Biochemist: A tryptophan on a strand, with arginines and lysines nearby, marks this site on the YjbR protein from Rhodococcus.

The target sequence: MALLEDVRPLGTELERSYEVYVRGRLKFRVQQIVYVAFSLDETVMGFAFPREERAALVAGEPHKFQMPPAADMRFNWVHADLAALHPAEARELIVDAWRMVVPLKVSRAYDLANPDGPG

The starting minibinder, our first template: MEDFDNYVYLAEQWAEINGDAIYLSLDEAVDRFVEFFNGNLPRDGDDPDVEIALALVDAIADGEAYEEFREILASALEEVRAELA

Predicted complex (target, then binder):
């Protein structure tokens, strides 16, 4: 069972990543791109995920993942219930979302420093 | 062009993420730039900064900013090419 506290350090530890609050909701950003966002009550994590693979993810594990709201269906975005995720699983999802929005050299530098992933 | 600094900021971000675009025609690179941001600017609720970025991208796609942006993107890709030298 993951809580925000299990994943939040990544929002500032991943290279080029920073936190921002938008109307009370915590988001992780690289420059102009939001790649993770939390619901106001911190139970739902929105994260960048390939739109073409999203339906299979949700169908395969519907207790963990949900389609995003209609306004976000056009984007590479999906929702997860944090409590349904193992902390290590939640951290891997965040790192993979971040990979989508940083240069390959930045992503590869992370891999060299973290050969077993975020933990 | 209006919003020049904002277009430079987006072009530089995209070119760094998509450094292999130096091998594409410039028109194809602009198309890929537009496609990238149209898929990677989720609002997840209300987000004024994201709305600003989407409006800039829309102006390129609609043709209003296309030719001027094309030159900005060319410069950002030249910087990537220079770093590889």
């Amino acid at each position: 069972m993951a809580l925000l506290e299990d994943v939040r350090p990544l929002g500032t530890e991943l290279e080029r990543s920073y936190e921002v609050y938008v109307r009370g909701r915590l988001k992780f950003r690289v420059q102009q791109i939001v790649y993770v966002a939390f619901s106001l009550d911190e139970t739902v994590m929105g994260f960048a995920f390939p739109r073409e693979e999203r339906a299979a993810l949700v169908a395969g594990e519907p207790h963990k993942f949900q389609m995003p709201p209609a306004a976000d269906m056009r984007f590479n975005w999906v929702h997860a219930d944090l409590a349904a995720l193992h902390p290590a699983e939640a951290r891997e999802l965040i790192v993979d979302a971040w990979r989508m929005v940083v240069p390959l050299k930045v992503s590869r530098a992370y891999d060299l420093a973290n050969p077993d992933g975020p933990g | 062009m209006e919003d020049f600094d904002n277009y430079v900021y987006l072009a530089e971000q995209w070119a760094e993420i998509n450094g292999d675009a130096i091998y594409l025609s410039l028109d194809e690179a602009v198309d890929r730039f537009v496609e990238f941001f149209n898929g990677n600017l989720p609002r997840d609720g209300d987000d004024p900064d994201v709305e600003i970025a989407l409006a800039l991208v829309d102006a390129i796609a609609d043709g209003e900013a296309y030719e001027e942006f094309r030159e900005i993107l060319a410069s950002a890709l030249e910087e990537v090419r220079a770093e590889l030298a």

Structural biologist: Every structure and binding outcome here is computed, not measured.

Biochemist: In the binder's loop, Arg43 hydrogen-bonds through its backbone to target Lys27 and Asp72. Is binding better after R43S, or not?

Structural biologist: Not. It's predicted to be worse. Serine keeps the Lys27 bond but loses Asp72, which may help anchor this loop.

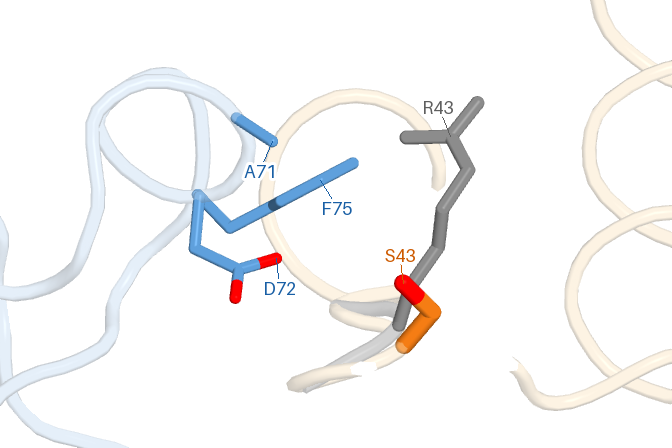
R43S near target Ala71, Asp72 and Phe75, with the old side chain gray, the new one orange and target residues blue. Dashes in these pictures mark polar contacts in a single prediction; the text counts only contacts that most of the models share.

Biochemist: Binder Asn38, in helix 3, hydrogen-bonds to target Arg74. Does N38E favour or disfavour binding?

Structural biologist: Neither, by prediction. Glutamate only grazes target Arg51, Arg74 and Phe75, so the original bond seems dispensable.

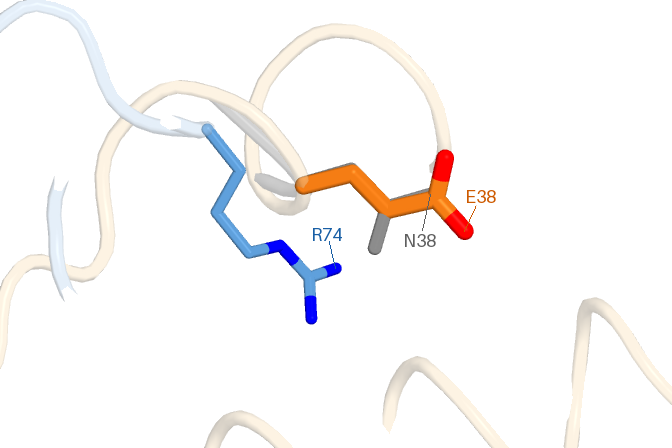
N38E beside target Arg74.

Biochemist: Binder Glu16 pairs with target Arg16 and rests on Pro103, binder Phe37 touches target Ile33, and binder Asp46 pairs with target Arg23. Is E16Y+F37N+D46K expected to enhance or reduce affinity?

Structural biologist: Expected to reduce it sharply, with no reliable pose. Removing acids that face arginines and a hydrophobic ring could all hurt, but their shares are inseparable.

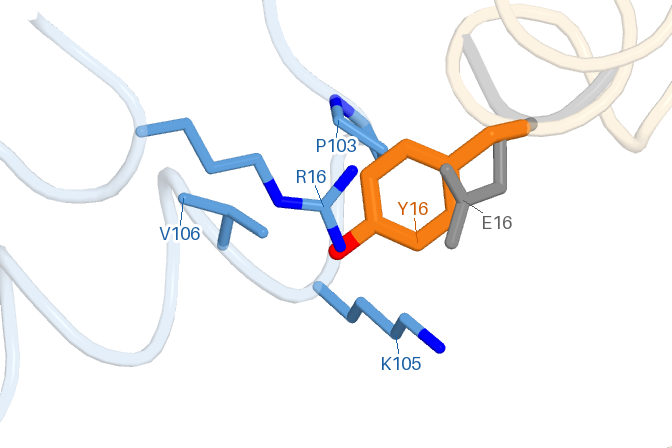
E16Y laid onto the template's pose, near target Arg16, Pro103, Lys105 and Val106.

Biochemist: Gln13, in binder helix 1, bonds to the backbone of target Val30 and contacts Gln31 and Ile33. What would you expect from Q13E?

Structural biologist: Weaker binding, likely. Glutamate bonds to target Gln32's backbone instead, and binder Arg43 loses target Lys27. Glutamine's amide can donate a hydrogen bond, which a carboxylate cannot, and that may matter here.

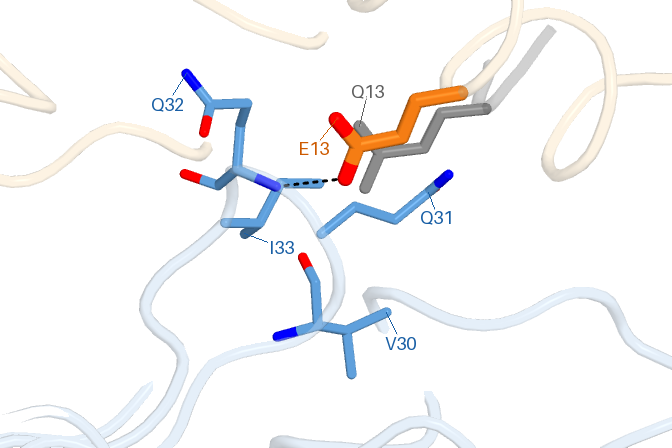
Q13E among target Val30, Gln31, Gln32 and Ile33.

Biochemist: Leu41, in the binder's loop, just brushes target Gln32 and Phe75. Is binding better after L41W?

Structural biologist: No, it's predicted to be far worse, and the model finds no dependable placement. There may be too little room for an indole.

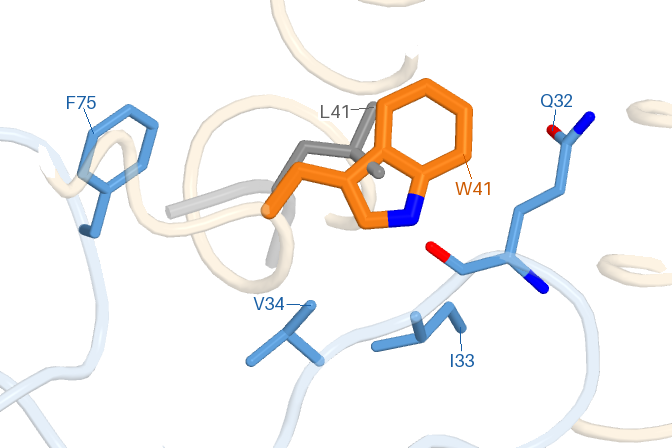
L41W near target Gln32, Ile33, Val34 and Phe75.

Biochemist: Binder Leu10, in helix 1, lies against target Gln32. Comment on L10Y.

Structural biologist: It disfavours predicted binding. Tyrosine keeps that contact, while binder Asp46 gains a backbone bond to target Arg23 and binder Arg43 loses its bond to target Lys27. The ring may nudge the binder, though the cause is unclear.

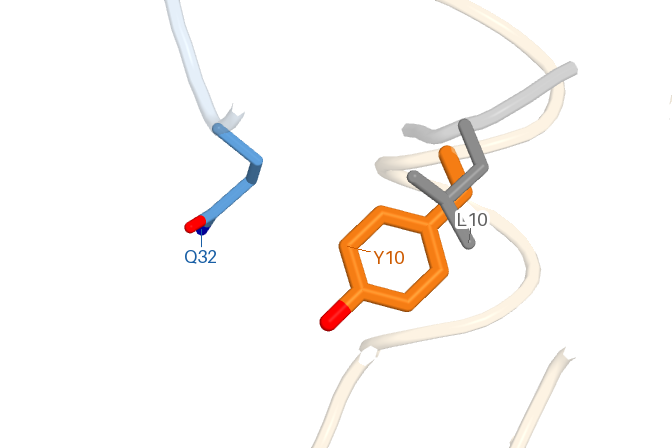
L10Y beside target Gln32.

Biochemist: Asp49, in binder helix 4, forms a salt bridge with target Arg29. Is D49E enhancing or reducing?

Structural biologist: Expected to be enhancing, and it becomes the template. Glutamate keeps the bridge and also lies along the arginine, probably thanks to its extra methylene. Binder Glu16 also gains a bridge to target Lys105, and binder Ile17 reaches target Pro103.

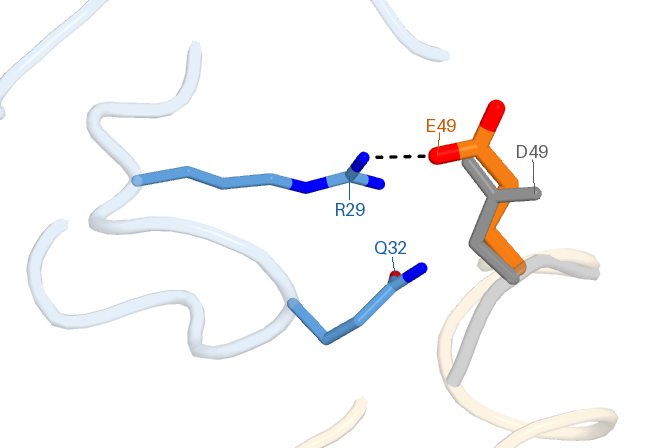
D49E with target Arg29 and Gln32.

Biochemist: Binder Ala53, in the same helix, has no steady target contact. What would you expect from A53D?

Structural biologist: Much weaker binding, likely. Aspartate skims target Gln32, and binder Leu10, Gln13 and Gly39 lose contacts with target Gln32, Val30 and Asn76, respectively. A poorly solvated charge may be disturbing its neighbours.

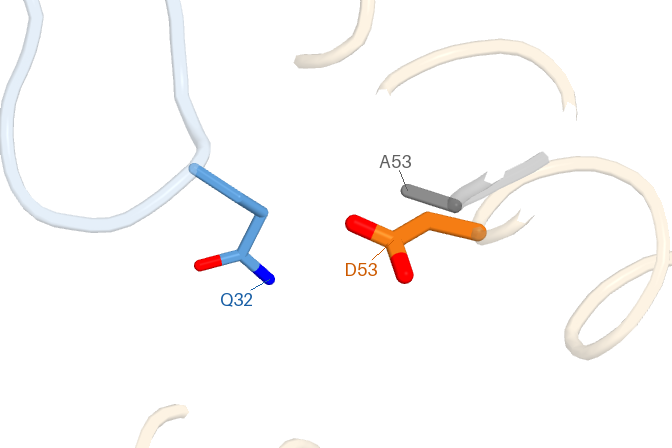
A53D beside target Gln32.

Biochemist: Binder Asp31 makes no lasting contact, Asn38 bonds to target Arg74, and binder Pro42 rests on target Phe75 and Trp77. Is binding better after D31E+N38G+P42H?

Structural biologist: Better, yes, by prediction, so this is the new template. Glu31 stays off the target and Gly38 hardly reaches it. His42 keeps the aromatic contacts and hydrogen-bonds to target Asp72 and Trp77, while binder Tyr9 trades packing for a bond to target Gln31. A polar ring plausibly suits this mixed patch, but no swap is isolated.

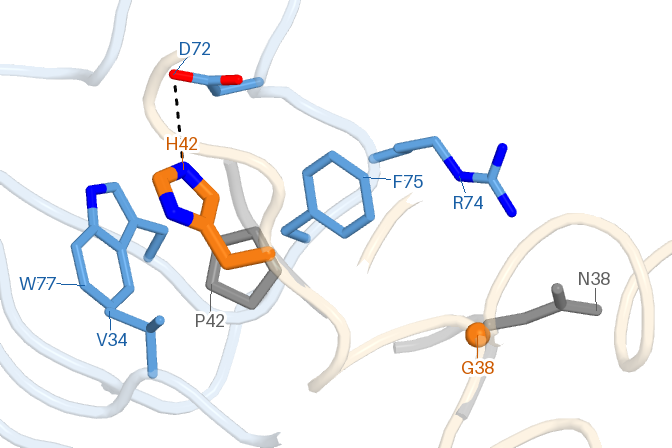
P42H and N38G near target Val34, Asp72, Arg74, Phe75 and Trp77.

Biochemist: Binder Val30 and Val80 lack steady target contacts, and Ala53 now grazes target Gln32. Does V30L+A53D+V80I favour binding?

Structural biologist: It strongly disfavours predicted binding. Leu30 and Ile80 stay off the target, Asp53 still only grazes it, and binder His42 loses its bond to target Trp77. A53D is the suspect, given its earlier result alone.

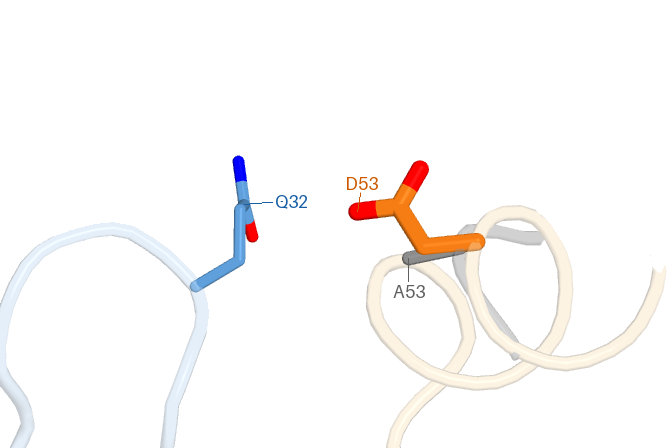
A53D with target Gln32.

Biochemist: Binder Tyr9, in helix 1, bonds to target Gln31. Is Y9W enhancing or reducing?

Structural biologist: Expected to be greatly reducing. Tryptophan settles against target Gln32 instead, and binder Gln13 and Glu49 lose contacts with that residue. The indole apparently cannot reproduce tyrosine's fit and hydrogen bond.

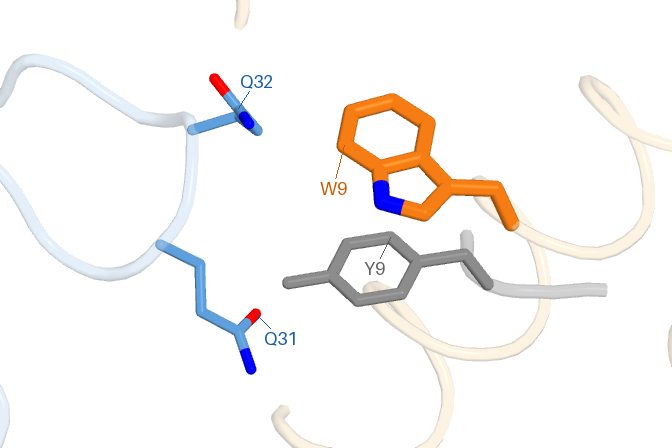
Y9W beside target Gln31 and Gln32.

Biochemist: Asp46, in the binder's loop, leans on target Arg23 and pairs with its charge. What would you expect from D46E?

Structural biologist: Roughly unchanged binding, so the template stays. Glutamate keeps those interactions, suggesting that the flexible arginine accommodates either length.

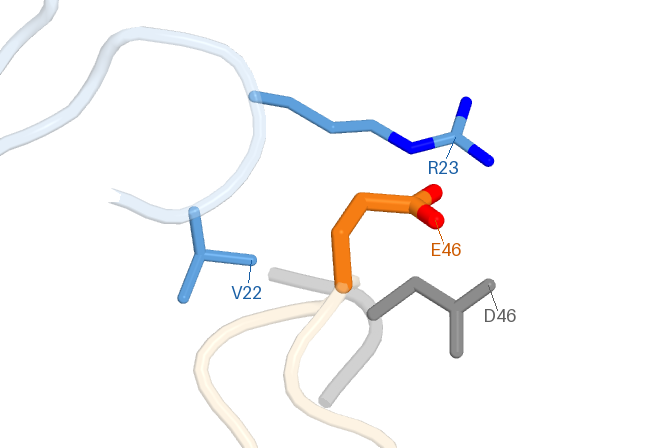
D46E near target Val22 and Arg23.

Biochemist: Binder Phe4 and Trp14, in helix 1, and Ile52, in helix 4, make no steady target contact. Is binding better after F4S+W14F+I52R?

Structural biologist: Yes, predicted to be better, and it becomes the template. The new residues don't engage the target either. Binder Ile17 gains packing on target Val101, but other contacts fade, so the interface doesn't explain the gain.

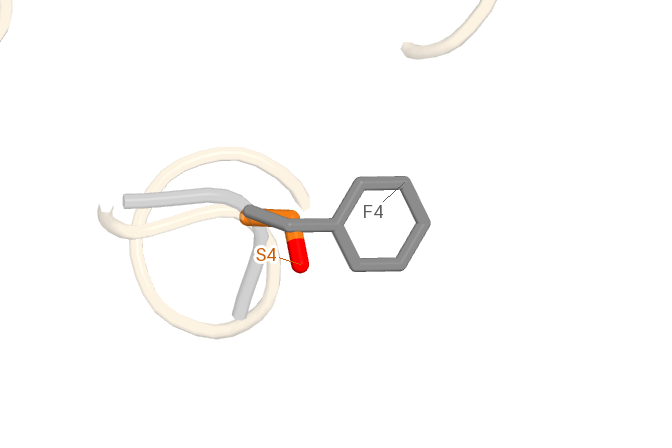
F4S, with no target residue close enough to draw.

Biochemist: Binder Arg43 now only brushes target Lys27, Ala71 and Phe75. Comment on R43S in this setting.

Structural biologist: It favours predicted binding and is carried forward. Serine's backbone bonds to target Lys27, binder His42 regains its bond to target Trp77, and binder Asp46 pairs with target Arg25. Earlier, this swap cost a bond to target Asp72. Now His42 holds that residue, so the arginine may have become expendable.

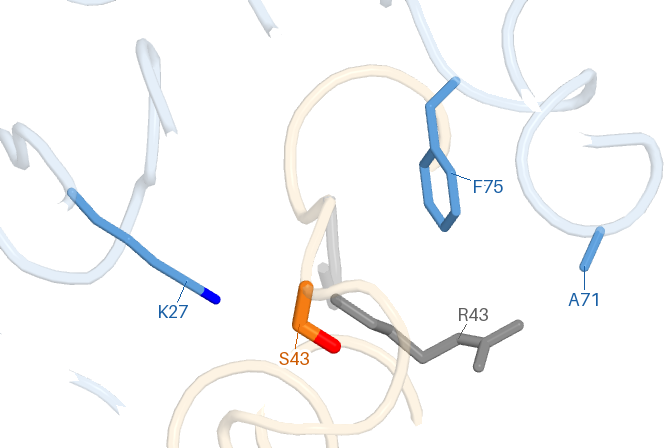
R43S near target Lys27, Ala71 and Phe75.

Biochemist: Binder Tyr9 bonds to target Gln31, binder Gly38 skims target Arg74 and Phe75, and binder His42 engages target Asp72, Phe75 and Trp77. Is Y9N+G38S+H42P enhancing or reducing?

Structural biologist: Expected to be strongly reducing. Asn9 hardly reaches Gln31, Ser38 remains marginal, and Pro42 keeps the aromatic packing without the hydrogen bonds. Losses at either 9 or 42 could be responsible.

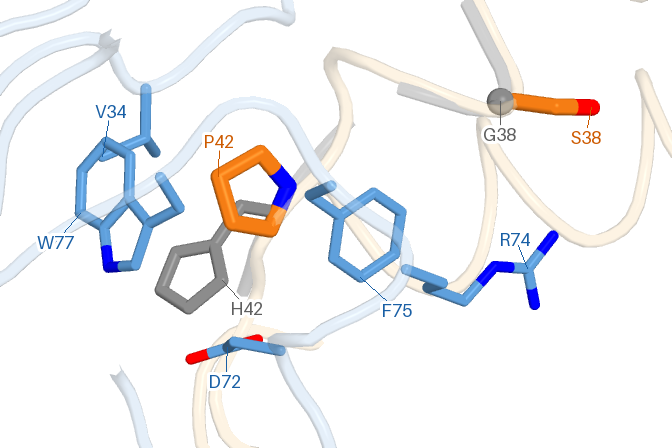
H42P and G38S near target Val34, Asp72, Arg74, Phe75 and Trp77.

Biochemist: Ile17, in binder helix 1, sits on target Val101, Val102 and Pro103. What would you expect from I17V?

Structural biologist: About the same binding, probably, and the template stands. Valine covers the same hydrophobic patch, so the extra carbon seems unimportant.

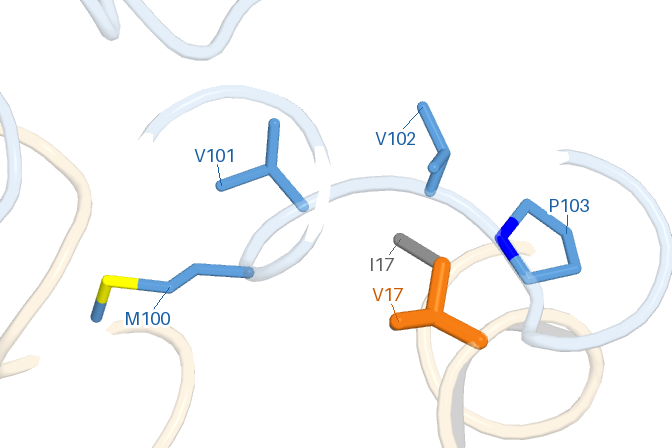
I17V against target Met100, Val101, Val102 and Pro103.

Biochemist: Binder His42 bonds to target Asp72 and Trp77. In helix 4, binder Val50 grazes target Gln32 and Val34, and binder Asp58 pairs with target Arg74. Is binding better after H42L+V50L+D58E?

Structural biologist: No, the prediction is worse. Leu42 packs but cannot make histidine's side-chain bonds, Leu50 meets Gln32, and Glu58 keeps its bridge. Binder Glu49 also loses its bridge to target Arg29. Those polar losses may explain it, without singling out a swap.

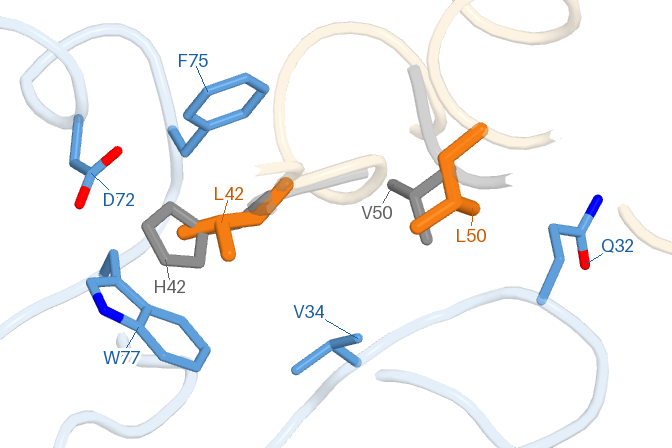
H42L and V50L near target Gln32, Val34, Asp72, Phe75 and Trp77.

Biochemist: Binder Tyr9 bonds to target Gln31, while binder Leu10 brushes target Gln32 and binder Phe36 rests on target Ile33. Does Y9L+L10R+F36N favour binding?

Structural biologist: It heavily disfavours predicted binding, and the pose shifts. Leu9 and Arg10 have no steady contacts, Asn36's backbone bonds to target Asn76, and binder Glu16 leaves target Arg16. Together the swaps probably loosen the hold around target residues 31 to 33.

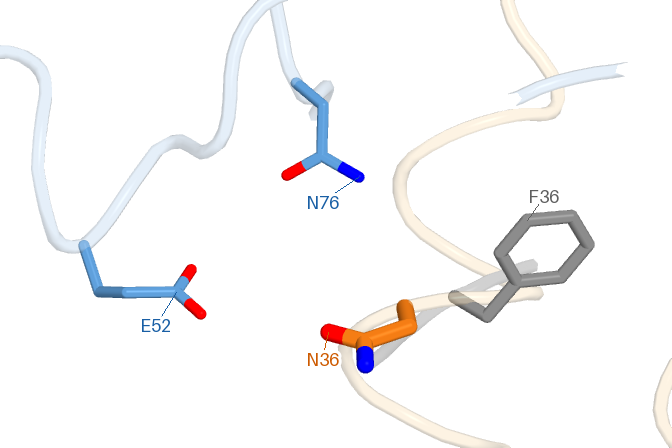
F36N near target Glu52 and Asn76, with the old binder laid onto the new pose.

Biochemist: Leu54, in binder helix 4, lies against target Arg74 and Phe75. Is L54F enhancing or reducing?

Structural biologist: Expected to be reducing. Phenylalanine touches the same residues, but binder Asp58 and Asp46 lose their bridges to target Arg74 and Arg25, respectively. The larger ring may prop the surfaces apart.

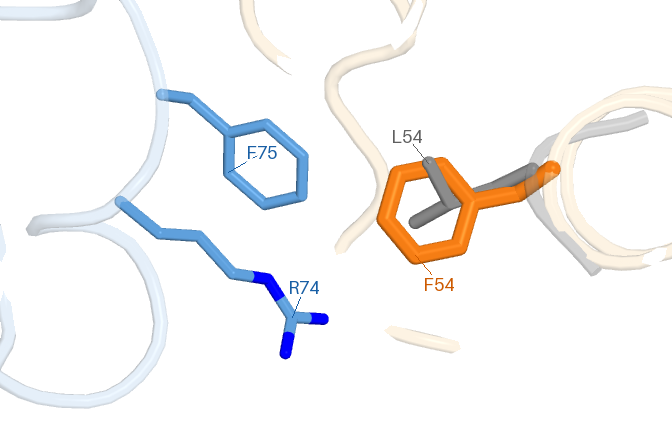
L54F against target Arg74 and Phe75.

Biochemist: Which design comes out best?

Structural biologist: The one carrying F4S+W14F+D31E+N38G+P42H+R43S+D49E+I52R. Its interface is confidently modelled, and it is predicted to bind far better than the start.

Its sequence: MEDSDNYVYLAEQFAEINGDAIYLSLDEAVERFVEFFGGNLHSDGDDPEVERALALVDAIADGEAYEEFREILASALEEVRAELA

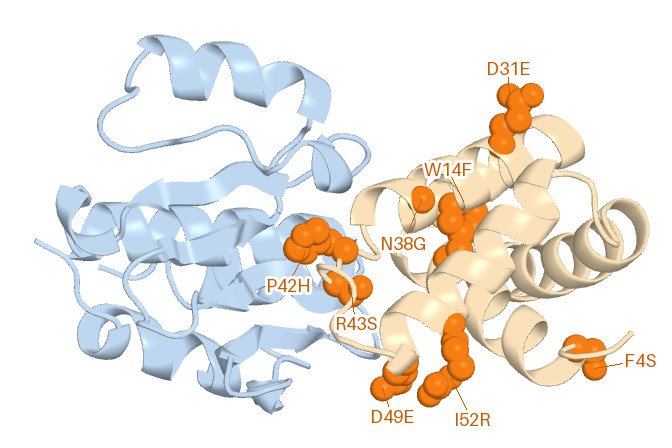
The final complex, target pale blue and binder pale orange, with side chains that differ from the start as orange spheres.

Biochemist: So what does this target want from a binder?

Structural biologist: The predictions favour acids facing its basic residues: binder Glu16 at target Arg16, Asp44 and Asp46 around target Arg25, Glu49 at target Arg29, and Asp58 at target Arg74. Length seems to help at 49, while either acid serves at 46.

They also favour hydrogen bonds from binder Tyr9 and Gln13 to target Gln31 and Gln32, and from binder Gly39 and Asn40 to target Asn76. Binder His42 suits the target's Asp72, Phe75 and Trp77 patch, with serine preferred at 43 in that later setting. For hydrophobic contact, binder Phe36 and Phe37 cover target Ile33, isoleucine or valine at 17 covers target Val101 to Pro103, and Leu54 meets target Phe75.

The predictions argue against larger aromatics at binder positions 9, 10, 41 and 54, and against acids at 13 and 53, even on so basic a site.